The target is the molybdopterin synthase catalytic subunit from Parachela.

Target sequence: MDFAEICEEKFDINRYLGLLCHPGCGGTSVFMGTSRCTSKISDKTVKALDYTAYVPMAVKKLKDVCVNARRTCAVGNIVVAHRVGYVPVGEPGLFVGVSAPHRQAAIQCMDLTITAIKAGVPVWKEEVYEDDTRAWTTNAECFWLPKPPTHSTDLPQK

Starting binder: MNKDLKELAKKLKPKDVVSYFKPLDPNDKLIFIFPLVMLISKTKDKKKRKKYLKKLEILRKNKSPEFSEQLQELLEFVIEDVEKEE

Computed backbone of the complex, before any changes:
């Protein structure tokens, strides 16, 4: 069973943990992406992230991520959720859970699923600072942004 | 969202959208597109929503080589989704 949602409200974590239960699964993995008070683009203190999405497409893309993850991984249940709207620092904005027969498959599928969500689900965000100013942020994982044309190398070495 | 770009996305006539949009850098192009998408999703007045949709359609047709496939997919999805409701 796969469960995917976009919601404005705080996650009901106990509900998601219930949806992950599977009698054939001895391993469950969970990731929560939580808003942090630090910024990559500003020295200002972040008090919240304000997420925006075209919800029908974001839901479709979340479901597609689950279908593709299940093709790659032998798992039981997958639960994915992303918040939209105002998410204060300390609250999770992304939930990814996977149950599997054993620990390794649950963890591997969770990591693959997180990567696919960040790469393919069109959710964008503003940082909201303590002084109430705002800035759009672009993440390295947010590939739905335009890229410059490639000539020889398109990624700098770190 | 930058208020100036959101208000400009509301105010620009469809005929002026390409000339304003084309010189924007990739980040500003995104900041211009997303307010249109949000206006389309939240506007109940069909006449206003069609106006915003027309601007988005013009941007889709004037795609740049640097537009990602995923951004193109987003624009196409929004346009088709709204047209289904009509």

All structures and binding effects described here are computed, not measured.

The first candidate changes binder leucine 30 to isoleucine and leucine 71 to methionine. Leu30 rests against target Trp144 and Leu145, while Leu71 only grazes Trp144. Given these substitutions, the model expects essentially unaltered binding. Ile30 trades Leu145 for Pro146, and Met71 reaches Trp144 as binder Ser68 withdraws from it. Similar hydrophobic contacts seem to replace one another, and the starting design remains the incumbent.

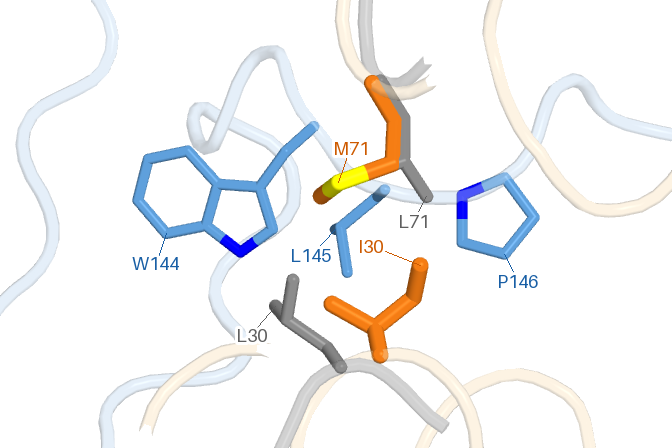
Leucine 30 to isoleucine and leucine 71 to methionine beside target Trp144, Leu145 and Pro146, with old side chains gray, new ones orange and target residues blue. Each close-up shows one of several predicted models, with close polar atoms joined by dashes; the text goes by what most predictions agree on, which may be fewer bonds.

Next come proline 26 to aspartate and glutamate 66 to threonine. Pro26 has no lasting target contact, and Glu66 brushes target Pro146. Predicted affinity stands level with the incumbent's. The binder repositions and Asp26 meets Pro146, but binder Ser68 loses its hydrogen bond to the target's Trp144 backbone, perhaps offsetting any benefit. Neither substitution is kept.

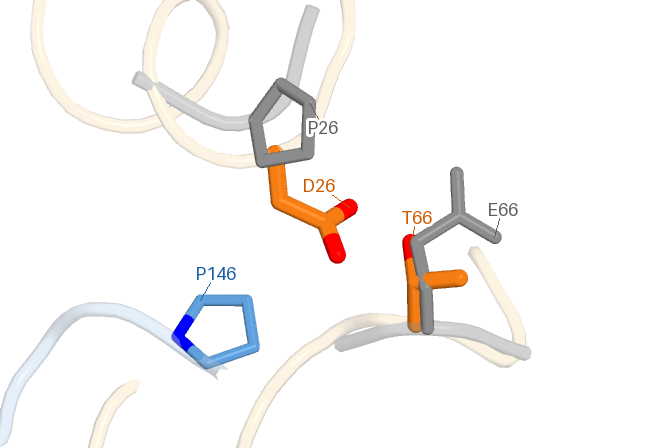
Proline 26 to aspartate and glutamate 66 to threonine near target Pro146, with the old binder overlaid on the new pose.

Asparagine 27 to alanine is paired with phenylalanine 34 to histidine. Asn27 skims target Thr138, and Phe34 lies against target Trp124 and Trp144. The computed verdict is a large gain in affinity. Ala27 makes no steady contact, but His34 hydrogen-bonds to target Thr52 while touching Trp124 and Trp136, and binder Leu74 now reaches Trp124. A ring that can both pack and hydrogen-bond plausibly suits this site, although the substitutions are not tested separately. Both enter the new incumbent.

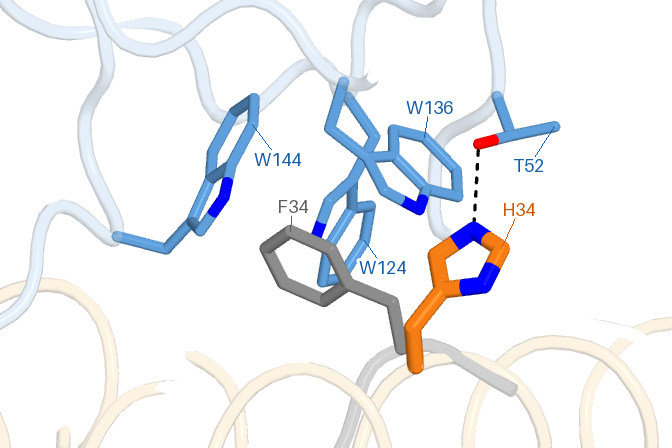
Phenylalanine 34 to histidine among target Thr52, Trp124, Trp136 and Trp144.

The following candidate changes leucine 71 to phenylalanine and valine 78 to leucine. Leu71 now grazes target Phe143, and Val78 touches target Tyr54. The pair hurts predicted binding badly and is discarded. Phe71 reaches target Trp144 and Leu78 retains Tyr54, but binder Leu74 loses target Trp124. The larger side chains may disturb the seating of their helix.

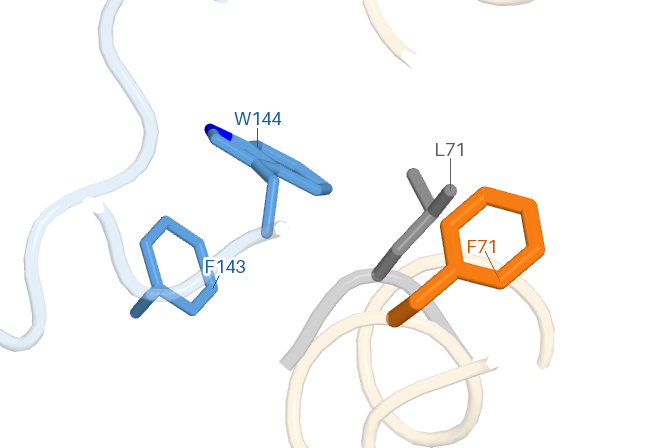
Leucine 71 to phenylalanine beside target Phe143 and Trp144.

Binder lysine 61 to asparagine and leucine 75 to isoleucine both replace residues with no steady target contact. Here the model expects improved binding, and both are carried forward. Neither new residue engages the target, so the contacts do not explain the gain.

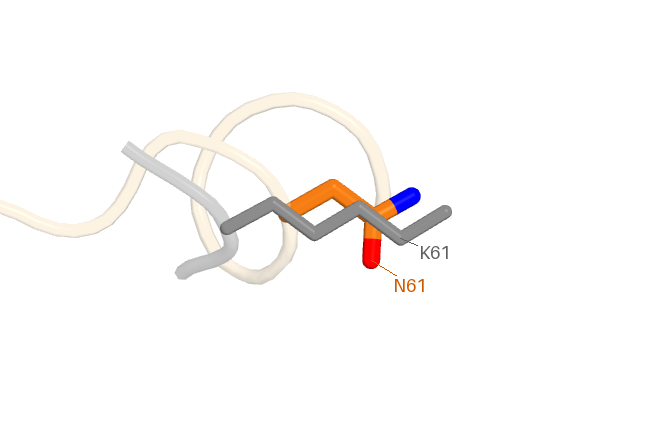
Binder lysine 61 to asparagine, with no target residue near enough to show.

Isoleucine 31 to leucine now accompanies leucine 71 to phenylalanine. Ile31 sits against target Trp136, and Leu71 lightly contacts target Phe143. Predicted affinity falls below the incumbent's, so neither stays. Leu31 preserves the Trp136 contact, and Phe71 again reaches target Trp144. Both candidates containing Phe71 fare poorly, suggesting that this ring fits awkwardly, though it never appears alone.

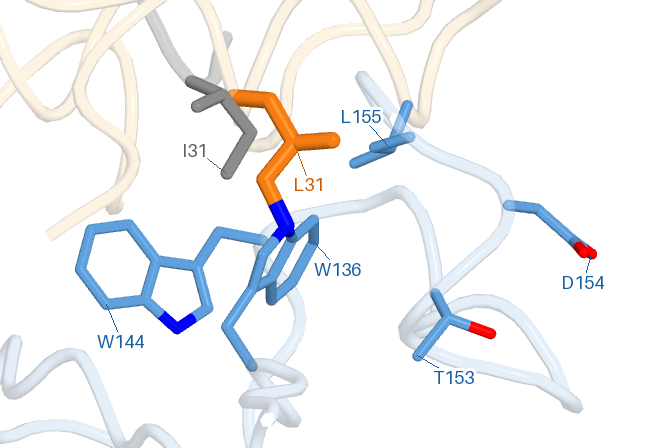
Isoleucine 31 to leucine, with target residues including Trp136 and Trp144.

Another candidate combines isoleucine 31 to valine, at the contact with target Trp136, and phenylalanine 67 to leucine, in a loop that makes no steady contact through this residue. The calculation indicates no real difference, and the incumbent stands. Val31 still touches Trp136. The binder resettles, gaining a backbone hydrogen bond from Leu30 to target Trp124 but losing hydrogen bonds to the backbone of target Phe143 and Ala119, possibly an even exchange.

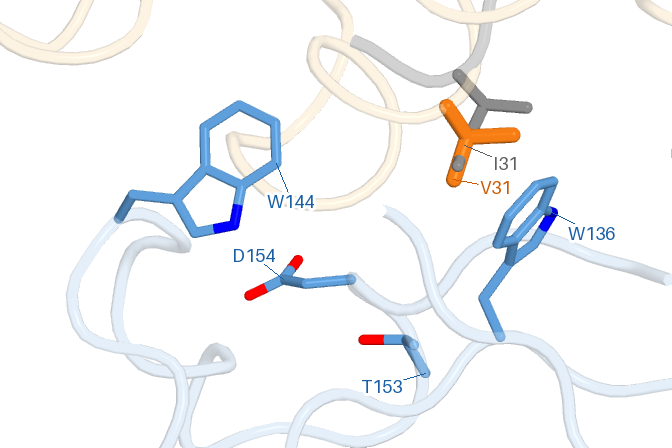
Isoleucine 31 to valine, with target residues including Trp136 and Trp144.

Phenylalanine 67 to leucine is then paired with glutamate 66 to glycine. Neither old loop residue holds the target. This combination helps predicted binding and becomes the incumbent. The new residues also lack contacts, but the binder moves and exchanges the same hydrogen bonds as before, implicating the shared Leu67 in the movement. The better outcome could reflect glycine's flexibility or the retention of Ile31.

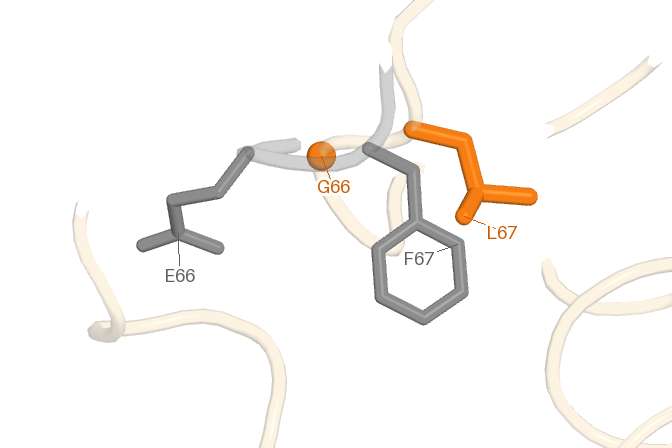
Glutamate 66 to glycine and phenylalanine 67 to leucine, with no target residue near enough to show.

Arginine 60 to tyrosine comes with leucine 74 to histidine. Binder Arg60 has no stable target partner, whereas Leu74 lies against target Met57 and Trp124. The model expects greatly diminished binding, and the candidate is dropped. Tyr60 makes no contact, and His74 keeps only Met57. Target Trp124 also loses its packing with binder Val37 and its hydrogen bond with Leu30. A polar ring probably suits this hydrophobic patch poorly.

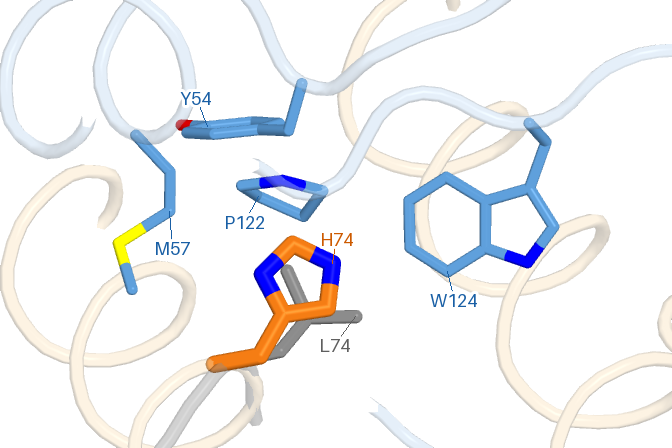
Leucine 74 to histidine among target Tyr54, Met57, Pro122 and Trp124.

The next substitutions are leucine 5 to tyrosine and alanine 27 to histidine. Leu5 brushes target Trp136, and Ala27 has no regular contact. Predicted affinity rises above the incumbent's, and both are adopted. Tyr5 has no steady partner, but His27 settles against Trp136. Binder Met38 also gains target Trp124, and Asp81 gains target Pro56. The added ring contact and more extensive packing could account for the improvement.

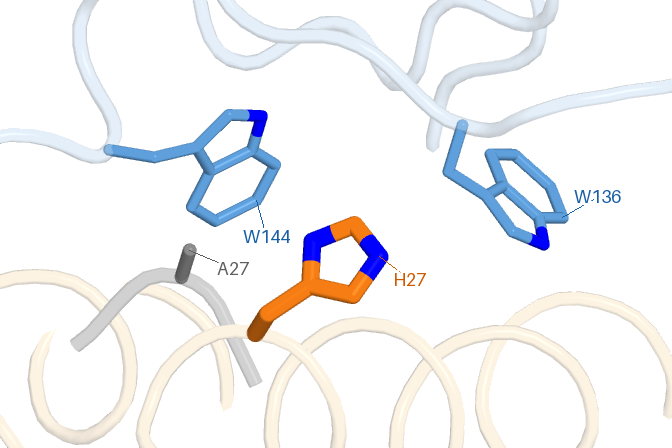
Alanine 27 to histidine near target Trp136 and Trp144.

Isoleucine 31 to valine returns, now with glutamate 76 to alanine. Ile31 touches target Trp136, while Glu76 does not engage the target. The computed result is a loss in affinity, so the incumbent is retained. Val31 keeps Trp136, but binder Asp81 loses target Pro56. Valine may fill the site less completely, although Ala76 could equally be responsible.

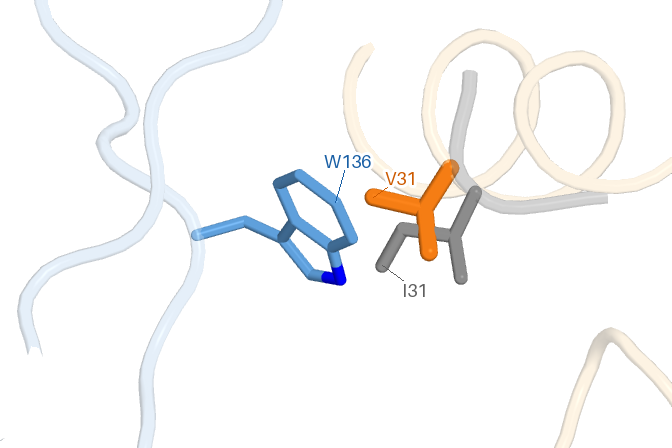
Isoleucine 31 to valine beside target Trp136.

Binder glutamate 57 to valine is joined by glutamine 70 to phenylalanine. Glu57 has no lasting contact, while Gln70 lies along target Phe143 and Trp144. The changes hurt predicted binding and are set aside. Val57 makes no contact, and Phe70 trades Phe143 for target Pro122. Binder Met38, Leu74 and Asp81 all lose packing, suggesting a looser fit across the interface.

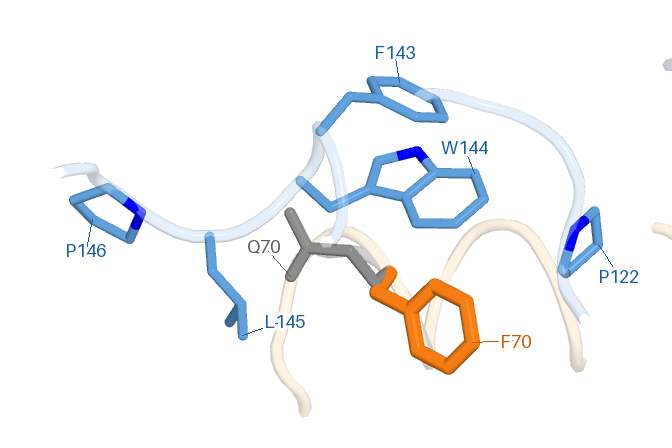
Glutamine 70 to phenylalanine near target Pro122, Phe143 and Trp144.

Leucine 30 to phenylalanine is tested with valine 78 to asparagine. Leu30 touches target Trp144 and hydrogen-bonds through its backbone to Trp124, while Val78 rests on target Tyr54. The model expects much weaker binding, and neither is kept. Phe30 adds contacts with target Pro122, Val123, Trp124 and Thr138, but the binder shifts, Met38 loses target Thr52 and Trp124, and Asn78 only skims Tyr54. Extra bulk at one site and polarity at the other may both be costly.

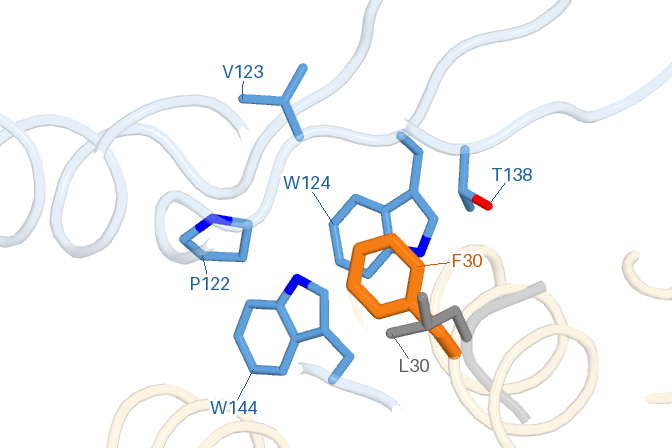
Leucine 30 to phenylalanine among target Pro122, Val123, Trp124, Thr138 and Trp144, with the old binder overlaid on the new pose.

Histidine 34 to phenylalanine and aspartate 81 to leucine replace residues that hydrogen-bond to target Thr52 and Tyr54, respectively. Predicted affinity stands far below the incumbent's, and the candidate is rejected. Phe34 touches target Trp124, Trp136 and Trp144, and Leu81 retains Tyr54 and Pro56, but neither side chain can form the old hydrogen bond. The binder moves, also losing the Leu30 bond to Trp124. Hydrophobic packing apparently cannot replace these polar anchors together.

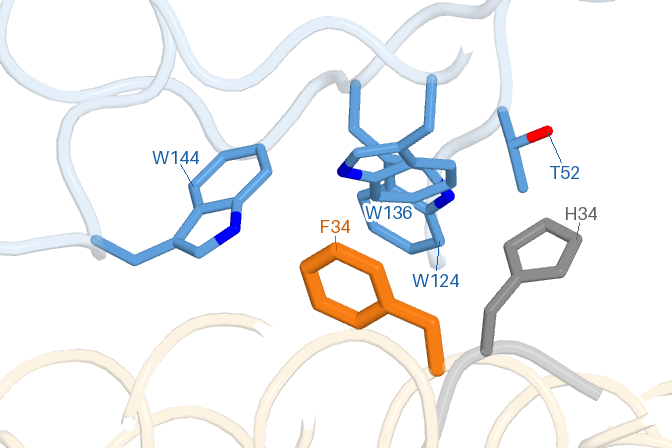
Histidine 34 to phenylalanine among target Thr52, Trp124, Trp136 and Trp144.

Histidine 27 to leucine accompanies valine 37 to phenylalanine. His27 lies against target Trp136, and Val37 meets target Tyr54 and Trp124. The calculation points to a large loss in affinity, leaving the incumbent in place. Leu27 only brushes Trp136, Phe37 loses Tyr54, and binder Met38 parts from target Thr52 and Trp124. Phenylalanine may be too large here, compounding the loss of the histidine contact.

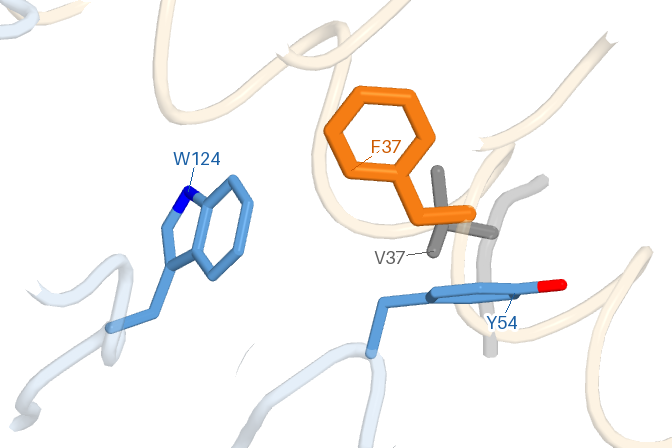
Valine 37 to phenylalanine beside target Tyr54 and Trp124.

Arginine 60 to tyrosine is now combined with glutamate 85 to lysine. Neither original binder residue has a steady target contact. The pair is neutral for predicted binding and is not adopted. Tyr60 remains unengaged, and Lys85 merely grazes target Tyr54 and Pro56. This apparent tolerance of Tyr60 points to His74 as the likely cause of the earlier loss.

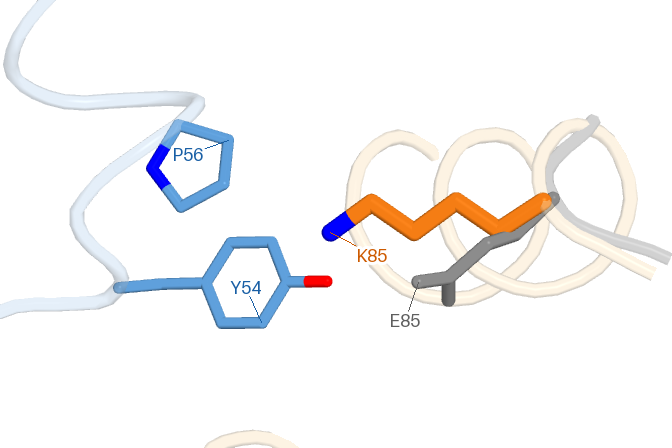
Glutamate 85 to lysine near target Tyr54 and Pro56.

The best design overall carries Tyr5, His27, His34, Asn61, Gly66, Leu67 and Ile75. It has a confidently modelled interface and is predicted to bind far better than the start.

Final binder: MNKDYKELAKKLKPKDVVSYFKPLDPHDKLIFIHPLVMLISKTKDKKKRKKYLKKLEILRNNKSPGLSEQLQELIEFVIEDVEKEE

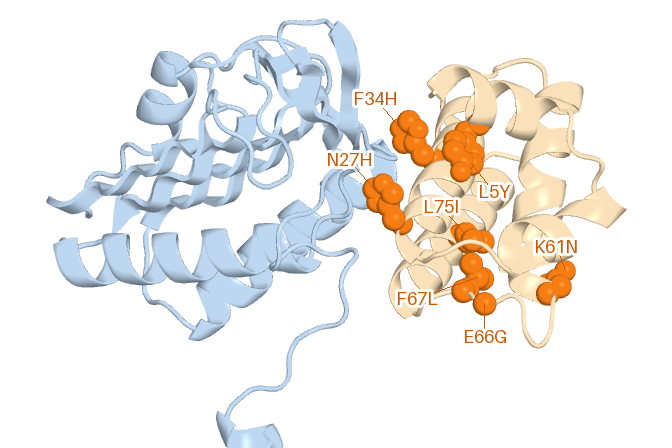
The final complex, with the target pale blue, the binder pale orange and side chains that differ from the start shown as orange spheres.

The predictions favor moderately sized hydrophobic side chains against this target's aromatic surface: binder Leu30 and Leu71 at Trp144, Ile31 at Trp136, Val37 and Met38 at Trp124, Leu74 between Met57 and Trp124, and Val78 at Tyr54. Binder Phe77, never varied, covers target Tyr54, Pro56 and Met57.

They also favor well-placed polar groups. Binder His34 and Asp81 hydrogen-bond to target Thr52 and Tyr54, His27 lies against target Trp136, and Gln70 runs along target Phe143 and Trp144. Binder Glu73, also unvaried, forms a salt bridge with target Lys61.

Because substitutions come in pairs, individual assignments remain tentative. Even so, the predictions argue against phenylalanine at binder positions 30, 37, 70 and 71, polar residues at 74 and 78, and removing the hydrogen-bonding groups at 34 and 81. Added local contact tends not to pay when the packing around target Trp124 and Tyr54 is disturbed.